Side-chain substitutions in a minibinder for a tRNA methyltransferase

The target is a putative tRNA (cytidine(34)-2'-O)-methyltransferase from Bacillota.

Target sequence: MKHKNIIVLVNPDIPYNTGNIGRTCVIANAELHLVKPLGFSLDDKYIKRAGMDYWQDIELTVWESLDEFSKFLEEKVESNEYQAIYCTTKAKKNIGELKIDRPAIIILGSESAGLPEDWMALHPDRCYRIPMSEHYRSLNLSNSEAIVLYEVLRQQGYPELH

Starting binder sequence: GNEELIELVRYMHDEYLPSEEFKSLSFEDKLKVARSFFEYIIKNAEGLSEIQMRFLKAAYRQLDDISAEDLYDYFLMSALSVEYILQ

This is the structural model for those sequences.
Amino acid sequence: MKHKNIIVLVNPDIPYNTGNIGRTCVIANAELHLVKPLGFSLDDKYIKRAGMDYWQDIELTVWESLDEFSKFLEEKVESNEYQAIYCTTKAKKNIGELKIDRPAIIILGSESAGLPEDWMALHPDRCYRIPMSEHYRSLNLSNSEAIVLYEVLRQQGYPELH
Amino acid sequence: GNEELIELVRYMHDEYLPSEEFKSLSFEDKLKVARSFFEYIIKNAEGLSEIQMRFLKAAYRQLDDISAEDLYDYFLMSALSVEYILQ
């Protein structure tokens, strides 16, 4: 596989969840992209105080806005280098319907608001949900990320992983 | 401004949460401390944007789903985020 999978967090609010996602990215050989605004500081002072020792091992890209990220995303999808997946509880399709035949860019929203609805509406074909019991509201962001990432990896045959 | 709140948040992060007084509390009492902290910040913080207020409310709500194993680290990291947004 030519490229690593990419996990993208749009406007993540809670640093604890972003930290857990970052660890999963390192373990799963995935890149992490963050789209500002963030709920925490990327200033070295705050990273050190948070005790995020693994942070330097993350292949990290930070986007100043959703618009800037969107330009990158559309270029990569239009070139067929990547396949885009929007994780949302509002999707009609579930992750069991995913068909992965190239590196994936997996996009998750904020803990407070999810992905912007107008933004998702431009590409409803990219939206997938994790099937859940009817009596529960949602999963923690880090759990959602791990579930979707490992479904993608399962279909790819766990490249470079043992 | 939020100077007194920032000092409170720094005290919580640097002194109270690492203390044996807090660490020896039951899970339920640790949760009460965490809920009271977020409630106080939400009530008293000045000049927060809509996005920053959404963060505080989301962080408060996630306490309903946090495990005893995760609560300490969750609270510590959340306090850093709160300090950041109060500035």
């Amino acid at each position: 596989m030519k490229h690593k999978n990419i996990i993208v967090l749009v406007n993540p609010d809670i640093p604890y969840n972003t930290g857990n996602i970052g660890r999963t990215c390192v373990i799963a050989n995935a890149e992490l992209h963050l789209v500002k605004p963030l709920g925490f500081s990327l200033d070295d002072k705050y990273i050190k105080r948070a005790g995020m020792d693994y942070w330097q091992d993350i292949e990290l890209t930070v986007w100043e806005s959703l618009d800037e990220f969107s330009k990158f995303l559309e270029e990569k999808v239009e070139s067929n280098e990547y396949q885009a997946i929007y994780c949302t509880t509002k999707a009609k399709k579930n992750i069991g319907e995913l068909k992965i035949d190239r590196p994936a860019i997996i996009i998750l929203g904020s803990e407070s608001a999810g992905l912007p609805e107008d933004w998702m509406a431009l590409h409803p074909d990219r939206c997938y949900r994790i099937p859940m019991s009817e009596h529960y509201r949602s999963l923690n962001l880090s759990n959602s990320e791990a579930i979707v990432l490992y479904e993608v990896l399962r279909q790819q045959g766990y490249p470079e992983l043992h | 401004g939020n100077e007194e709140l920032i000092e409170l948040v720094r005290y919580m992060h640097d002194e109270y949460l690492p203390s044996e007084e807090f660490k020896s509390l039951s899970f339920e009492d640790k949760l009460k401390v965490a809920r009271s902290f977020f409630e106080y910040i939400i009530k008293n913080a000045e000049g927060l944007s809509e996005i920053q207020m959404r963060f505080l409310k989301a962080a408060y709500r996630q306490l309903d789903d946090i495990s005893a194993e995760d609560l300490y680290d969750y609270f510590l990291m959340s306090a850093l985020s709160v300090e950041y947004i109060l500035q």

All structures and binding outcomes here come from computation, not from measurement.

What does Q62Y/D73F, which puts aromatic rings on binder helices 4 and 5, do to the starting design? Computed binding goes down sharply. Binder Gln62 originally hydrogen-bonds to target Asn17, while binder Asp73 only grazes target Tyr16. The mutant has no reliable modelled position on the target, so its contacts are unknown, and the starting sequence remains the working design.

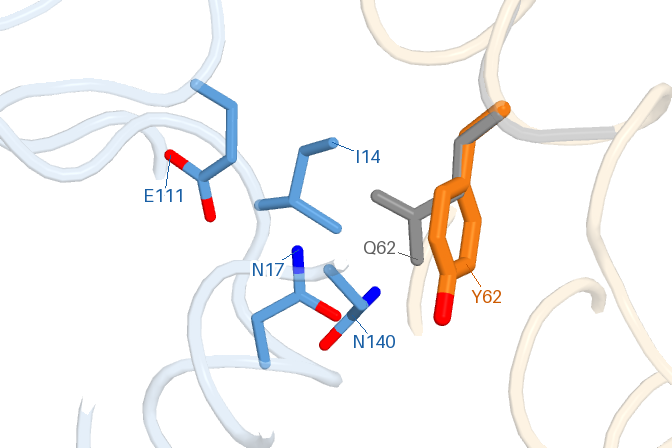
Q62Y is overlaid on the earlier pose, with the old side chain gray, the new one orange, and target Ile14, Asn17, Glu111 and Asn140 blue. Throughout, dashed lines are the polar contacts of just the one model drawn; the text counts only contacts that most of the models share.

How do the smaller side chains of Q62T/Y84L fare? The mutant ranks far lower and cannot be placed with confidence. Threonine may be too short to reach target Asn17, and leucine replaces a helix 5 ring that rests against target Ser41. Either change could be responsible.

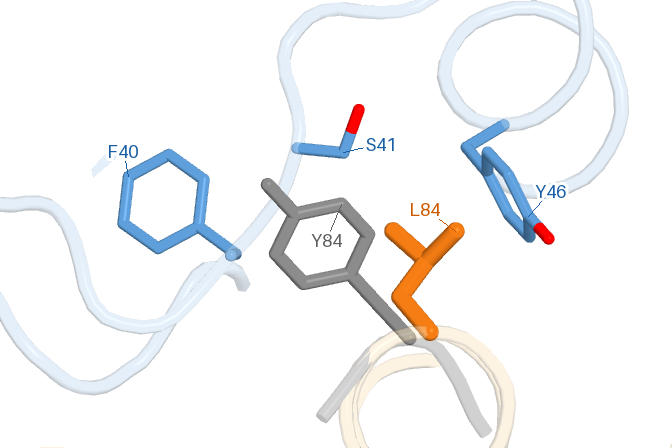
Y84L is shown with target Phe40, Ser41 and Tyr46.

What follows from Q62L/Y74M? Computed binding again falls a long way, leaving no dependable pose. Leucine is close to glutamine in size but cannot hydrogen-bond to target Asn17. Methionine removes the helix 5 ring that lies against target Tyr16, so lost packing may also contribute.

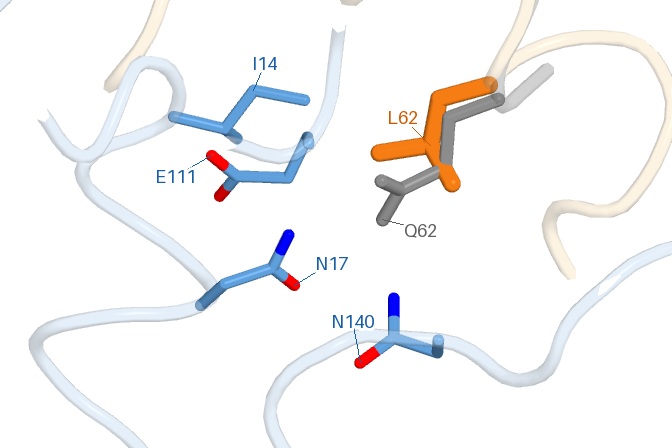
Q62L is shown with target Ile14, Asn17, Glu111 and Asn140.

How does the binder respond to two added acids in Q62D/L80D? It ranks much lower, and its placement is uncertain. Binder Leu80, on helix 5, ordinarily sits against target Arg49 and Ala50. Aspartate offers little nonpolar surface there, and at position 62 it lacks glutamine's reach and hydrogen-bond donor, both plausible costs.

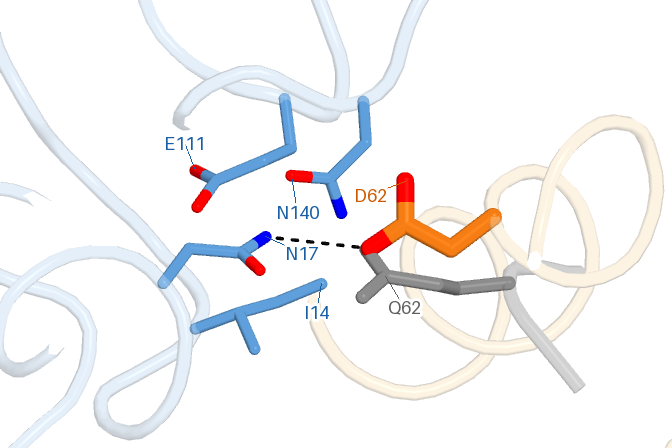
Q62D appears beside target Ile14, Asn17, Glu111 and Asn140.

Where does another aromatic pair, Q62F/D73Y, rank? It lands far below the working design, with no trustworthy pose. Phenylalanine cannot keep the hydrogen bond to target Asn17, and tyrosine adds bulk near target Tyr16. Every mutant so far replaces binder Gln62, but none separates that change from its partner.

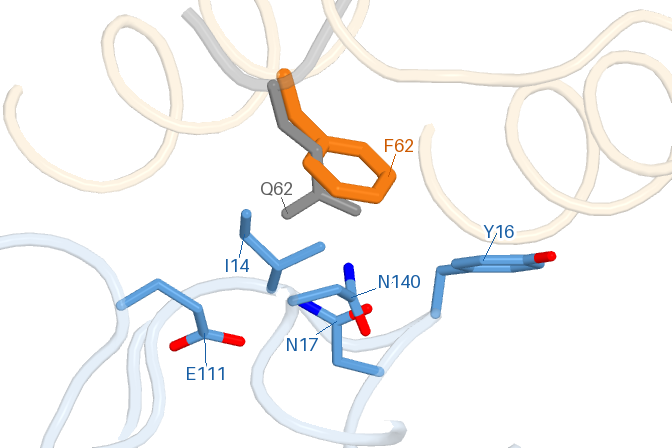
Q62F is shown with target Ile14, Tyr16, Asn17, Glu111 and Asn140.

What is the effect of I51T/S81K, on helices 4 and 5? Computed binding drops steeply. In the working design, binder Ile51 meets target Pro37 and binder Ser81 fits against target Pro15. Threonine may weaken the first contact and a long, charged lysine may crowd the second, though the mutant's pose is too uncertain to tell.

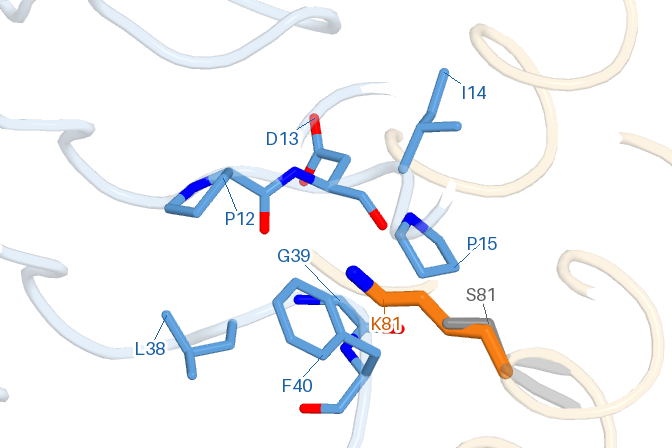
S81K is overlaid on the earlier pose among target Pro12, Asp13, Ile14, Pro15, Leu38, Gly39 and Phe40.

What does Q62H do alone? This mutant ranks lower. Histidine loses the hydrogen bond to target Asn17 and only brushes target Ile14 and Asn140, while binder Phe55 also loses its packing against Ile14. Position 62 thus matters in its own right, perhaps because a rigid ring cannot aim its polar atoms as a flexible amide can.

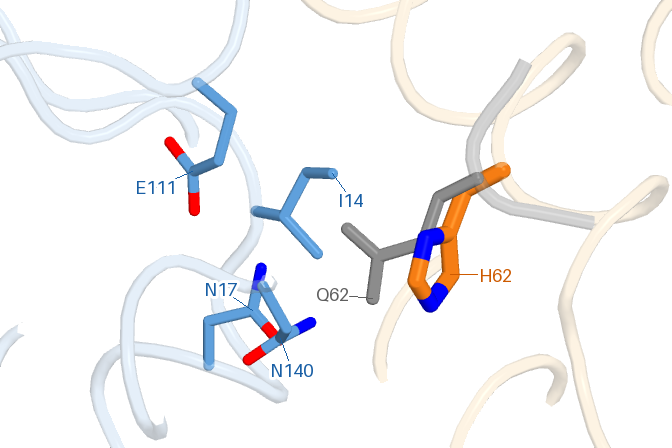
Q62H is shown with target Ile14, Asn17, Glu111 and Asn140.

How does helix 5 take D70E/Y74K? Computed binding goes far down, and no convincing pose emerges. Binder Asp70 and Tyr74 both lie against target Tyr16, with Asp70 also hydrogen-bonding to it. Trading a ring for lysine is the more drastic chemical change, but this pair alone cannot assign the loss.

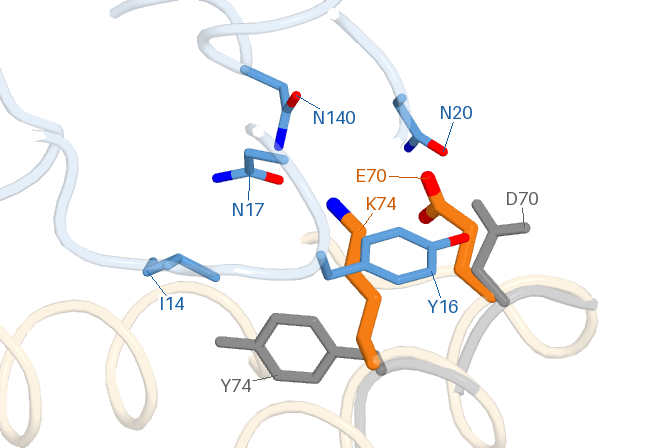
D70E/Y74K is overlaid on the earlier pose near target Ile14, Tyr16, Asn17, Asn20 and Asn140.

What happens when F55R exchanges a helix 4 ring for a positive charge? The mutant ranks far higher and becomes the working design. Phenylalanine lay against target Asp13 and Ile14. Arginine keeps the Asp13 contact and adds a salt bridge to it, touches target Gly39, and hydrogen-bonds to the backbone of target Pro37. Its charged, hydrogen-donating tip probably suits an acid and a backbone carbonyl better than a nonpolar ring does. Elsewhere, binder His13 gains contact with target Arg49, and binder Tyr84 with target Gly39.

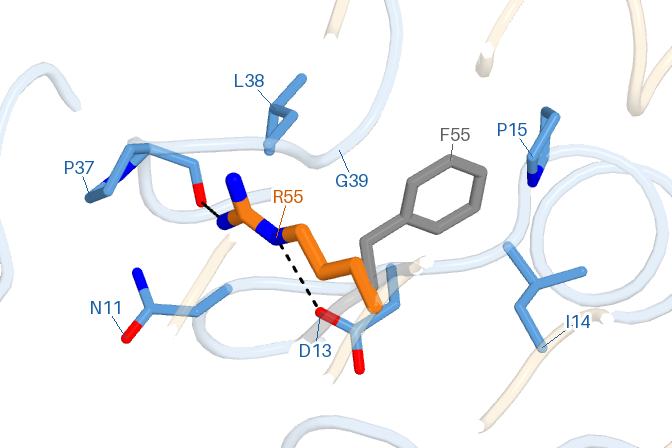
F55R is shown with target Asn11, Asp13, Ile14, Pro15, Pro37, Leu38 and Gly39.

What if R55E then reverses that charge? Computed binding goes down heavily, and the binder has no reliable placement. Glutamate would likely repel target Asp13, and it cannot donate a hydrogen bond to the target backbone at Pro37. The binder keeps Arg55.

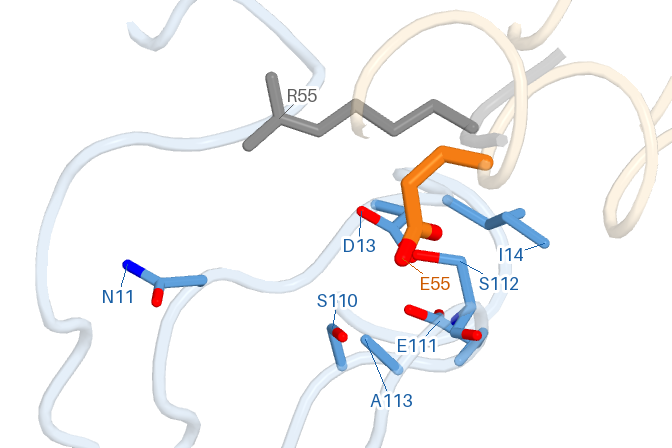
R55E is overlaid on the earlier pose with target Asn11, Asp13, Ile14, Ser110, Glu111, Ser112 and Ala113.

How does Q62H fare now that the binder carries Arg55? It ranks far lower, without a credible pose. In this working design, binder Gln62 hydrogen-bonds to both Asn17 and Asn140 of the target, a double role that histidine apparently cannot fill.

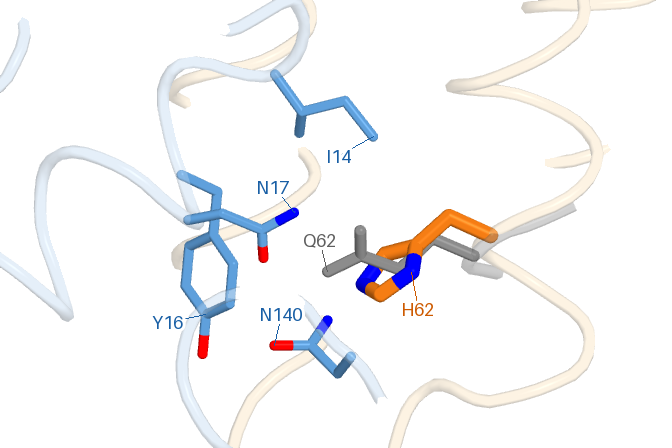
Q62H appears with target Ile14, Tyr16, Asn17 and Asn140.

What comes of E4K/L56I, on helices 1 and 4? Computed binding goes up, and both substitutions join F55R in the working design. Neither position touches the target consistently before or after, so the contacts do not explain the gain. Altered overall charge or internal packing might contribute, and neither substitution can be credited alone.

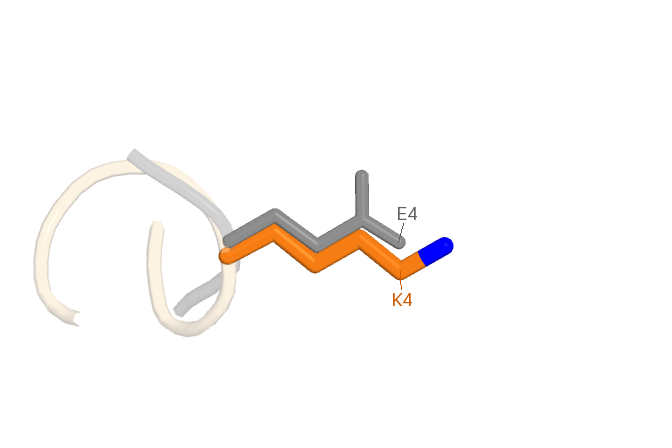
E4K is shown with no target residue near enough to draw.

Does removing a methyl group from helix 4 with A59G matter? The ranking is essentially unchanged, and the working design keeps alanine. Binder Ala59 nestles against target Ile14, which glycine hardly reaches, suggesting that this small contact contributes little.

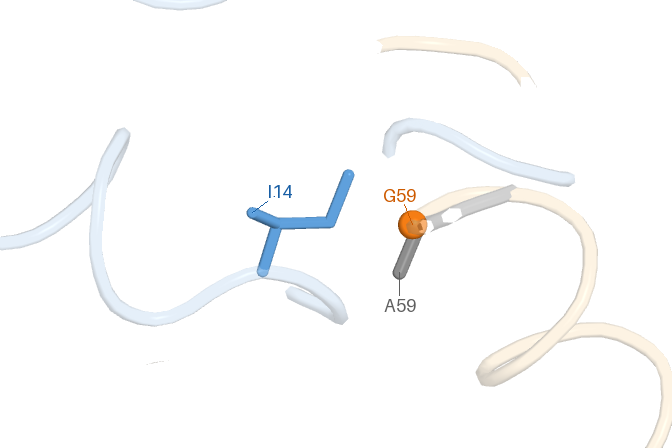
A59G is shown with target Ile14.

What does D70E do by itself? Computed binding holds about level, and the substitution is not carried forward. Like aspartate, glutamate lies against target Tyr16 and hydrogen-bonds to it. This points to Y74K as the likelier cause of the earlier paired loss, although the rest of the binder has changed since then.

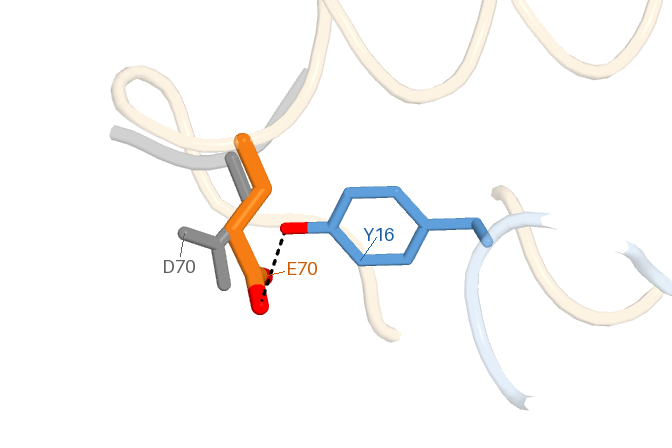
D70E is shown with target Tyr16.

How does a branched side chain fare in A59V? The mutant ranks lower. Despite its size, valine makes only glancing contact with target Ile14, where alanine packed. Since glycine is tolerated, the cost more likely comes from awkward bulk close to the helix backbone than from the weakened contact.

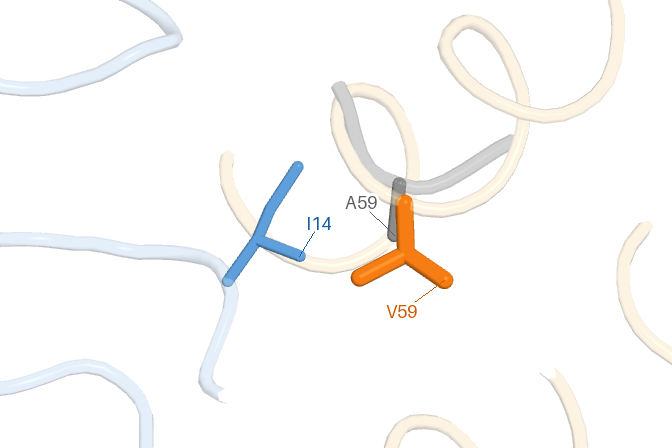
A59V is shown with target Ile14.

What results from R55Q/L80R? Computed binding goes down. Binder Gln55 touches and hydrogen-bonds to target Asp13, but lacks arginine's salt bridge and its bonds to the target backbone, which by now involve both Pro37 and Leu38. Binder Arg80 touches and hydrogen-bonds to target Tyr46, whereas leucine covered Tyr46, Arg49 and Ala50. Binder His13 and Asp14 also lose target Arg49, and binder Arg54 loses its packing against target Ser112. The missing salt bridge and a new positive charge near Arg49 could each play a part.

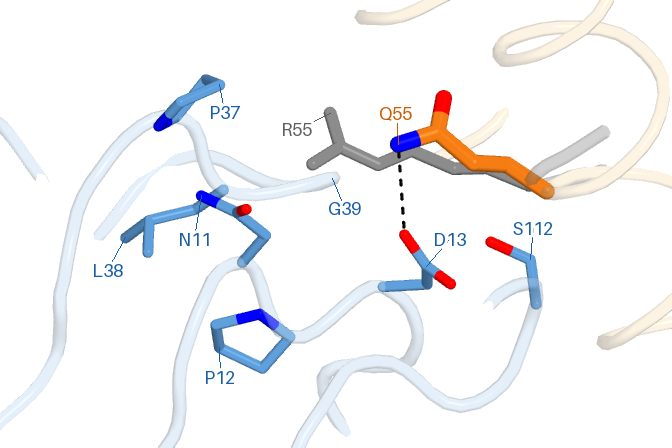
R55Q is shown with target Asn11, Pro12, Asp13, Pro37, Leu38, Gly39 and Ser112.

Where does H13Q/D14E, on helix 1, rank? It comes out roughly even with the working design and is not adopted. Binder Gln13 replaces histidine's packing against target Arg49 with a hydrogen bond, and binder Glu14 preserves aspartate's salt bridge to the same residue. The flexible arginine seems to accept either pair.

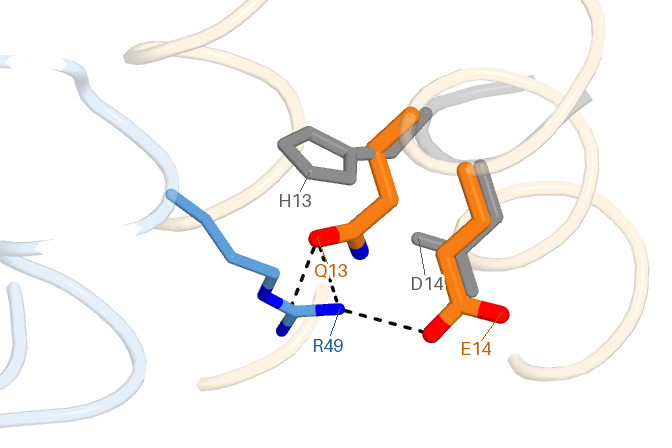
H13Q/D14E is shown with target Arg49.

The best design overall carries E4K/F55R/L56I, ranks far higher than the start and has a confidently predicted interface.

Its sequence is: GNEKLIELVRYMHDEYLPSEEFKSLSFEDKLKVARSFFEYIIKNAEGLSEIQMRRIKAAYRQLDDISAEDLYDYFLMSALSVEYILQ

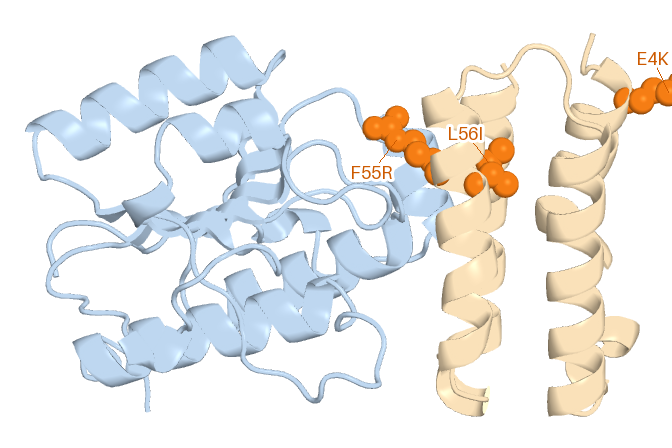
The final complex has the target in pale blue and the binder in pale orange, with side chains that differ from the start as orange spheres.

The predictions favor a binder with two well-matched polar residues on helix 4. Arginine at position 55 pairs with target Asp13 and bonds to the backbone of target Pro37 and Leu38, while glutamine at 62 links target Asn17 and Asn140. Between them, position 59 does best with a small side chain beside target Ile14.

On helix 5, the models favor an acid of either length at 70 for target Tyr16. They also support keeping binder Tyr74 against target Ile14 and Tyr16, nonpolar Leu80 against target Tyr46, Arg49 and Ala50, small Ser81 by target Pro15, and Tyr84 along target Gly39 to Ser41, though these four change only in paired mutants. Target Arg49 accepts either acid at binder position 14. Binder Met77, lying across target Pro15, Tyr16, Ala50 and Met52, is untested, as are the salt bridges from binder Asp65 to target Arg137 and binder Glu83 to target Arg49.

For computed binding, it pays to keep E4K/L56I and to avoid an acid at binder position 55, valine at 59, or replacing the glutamine at 62.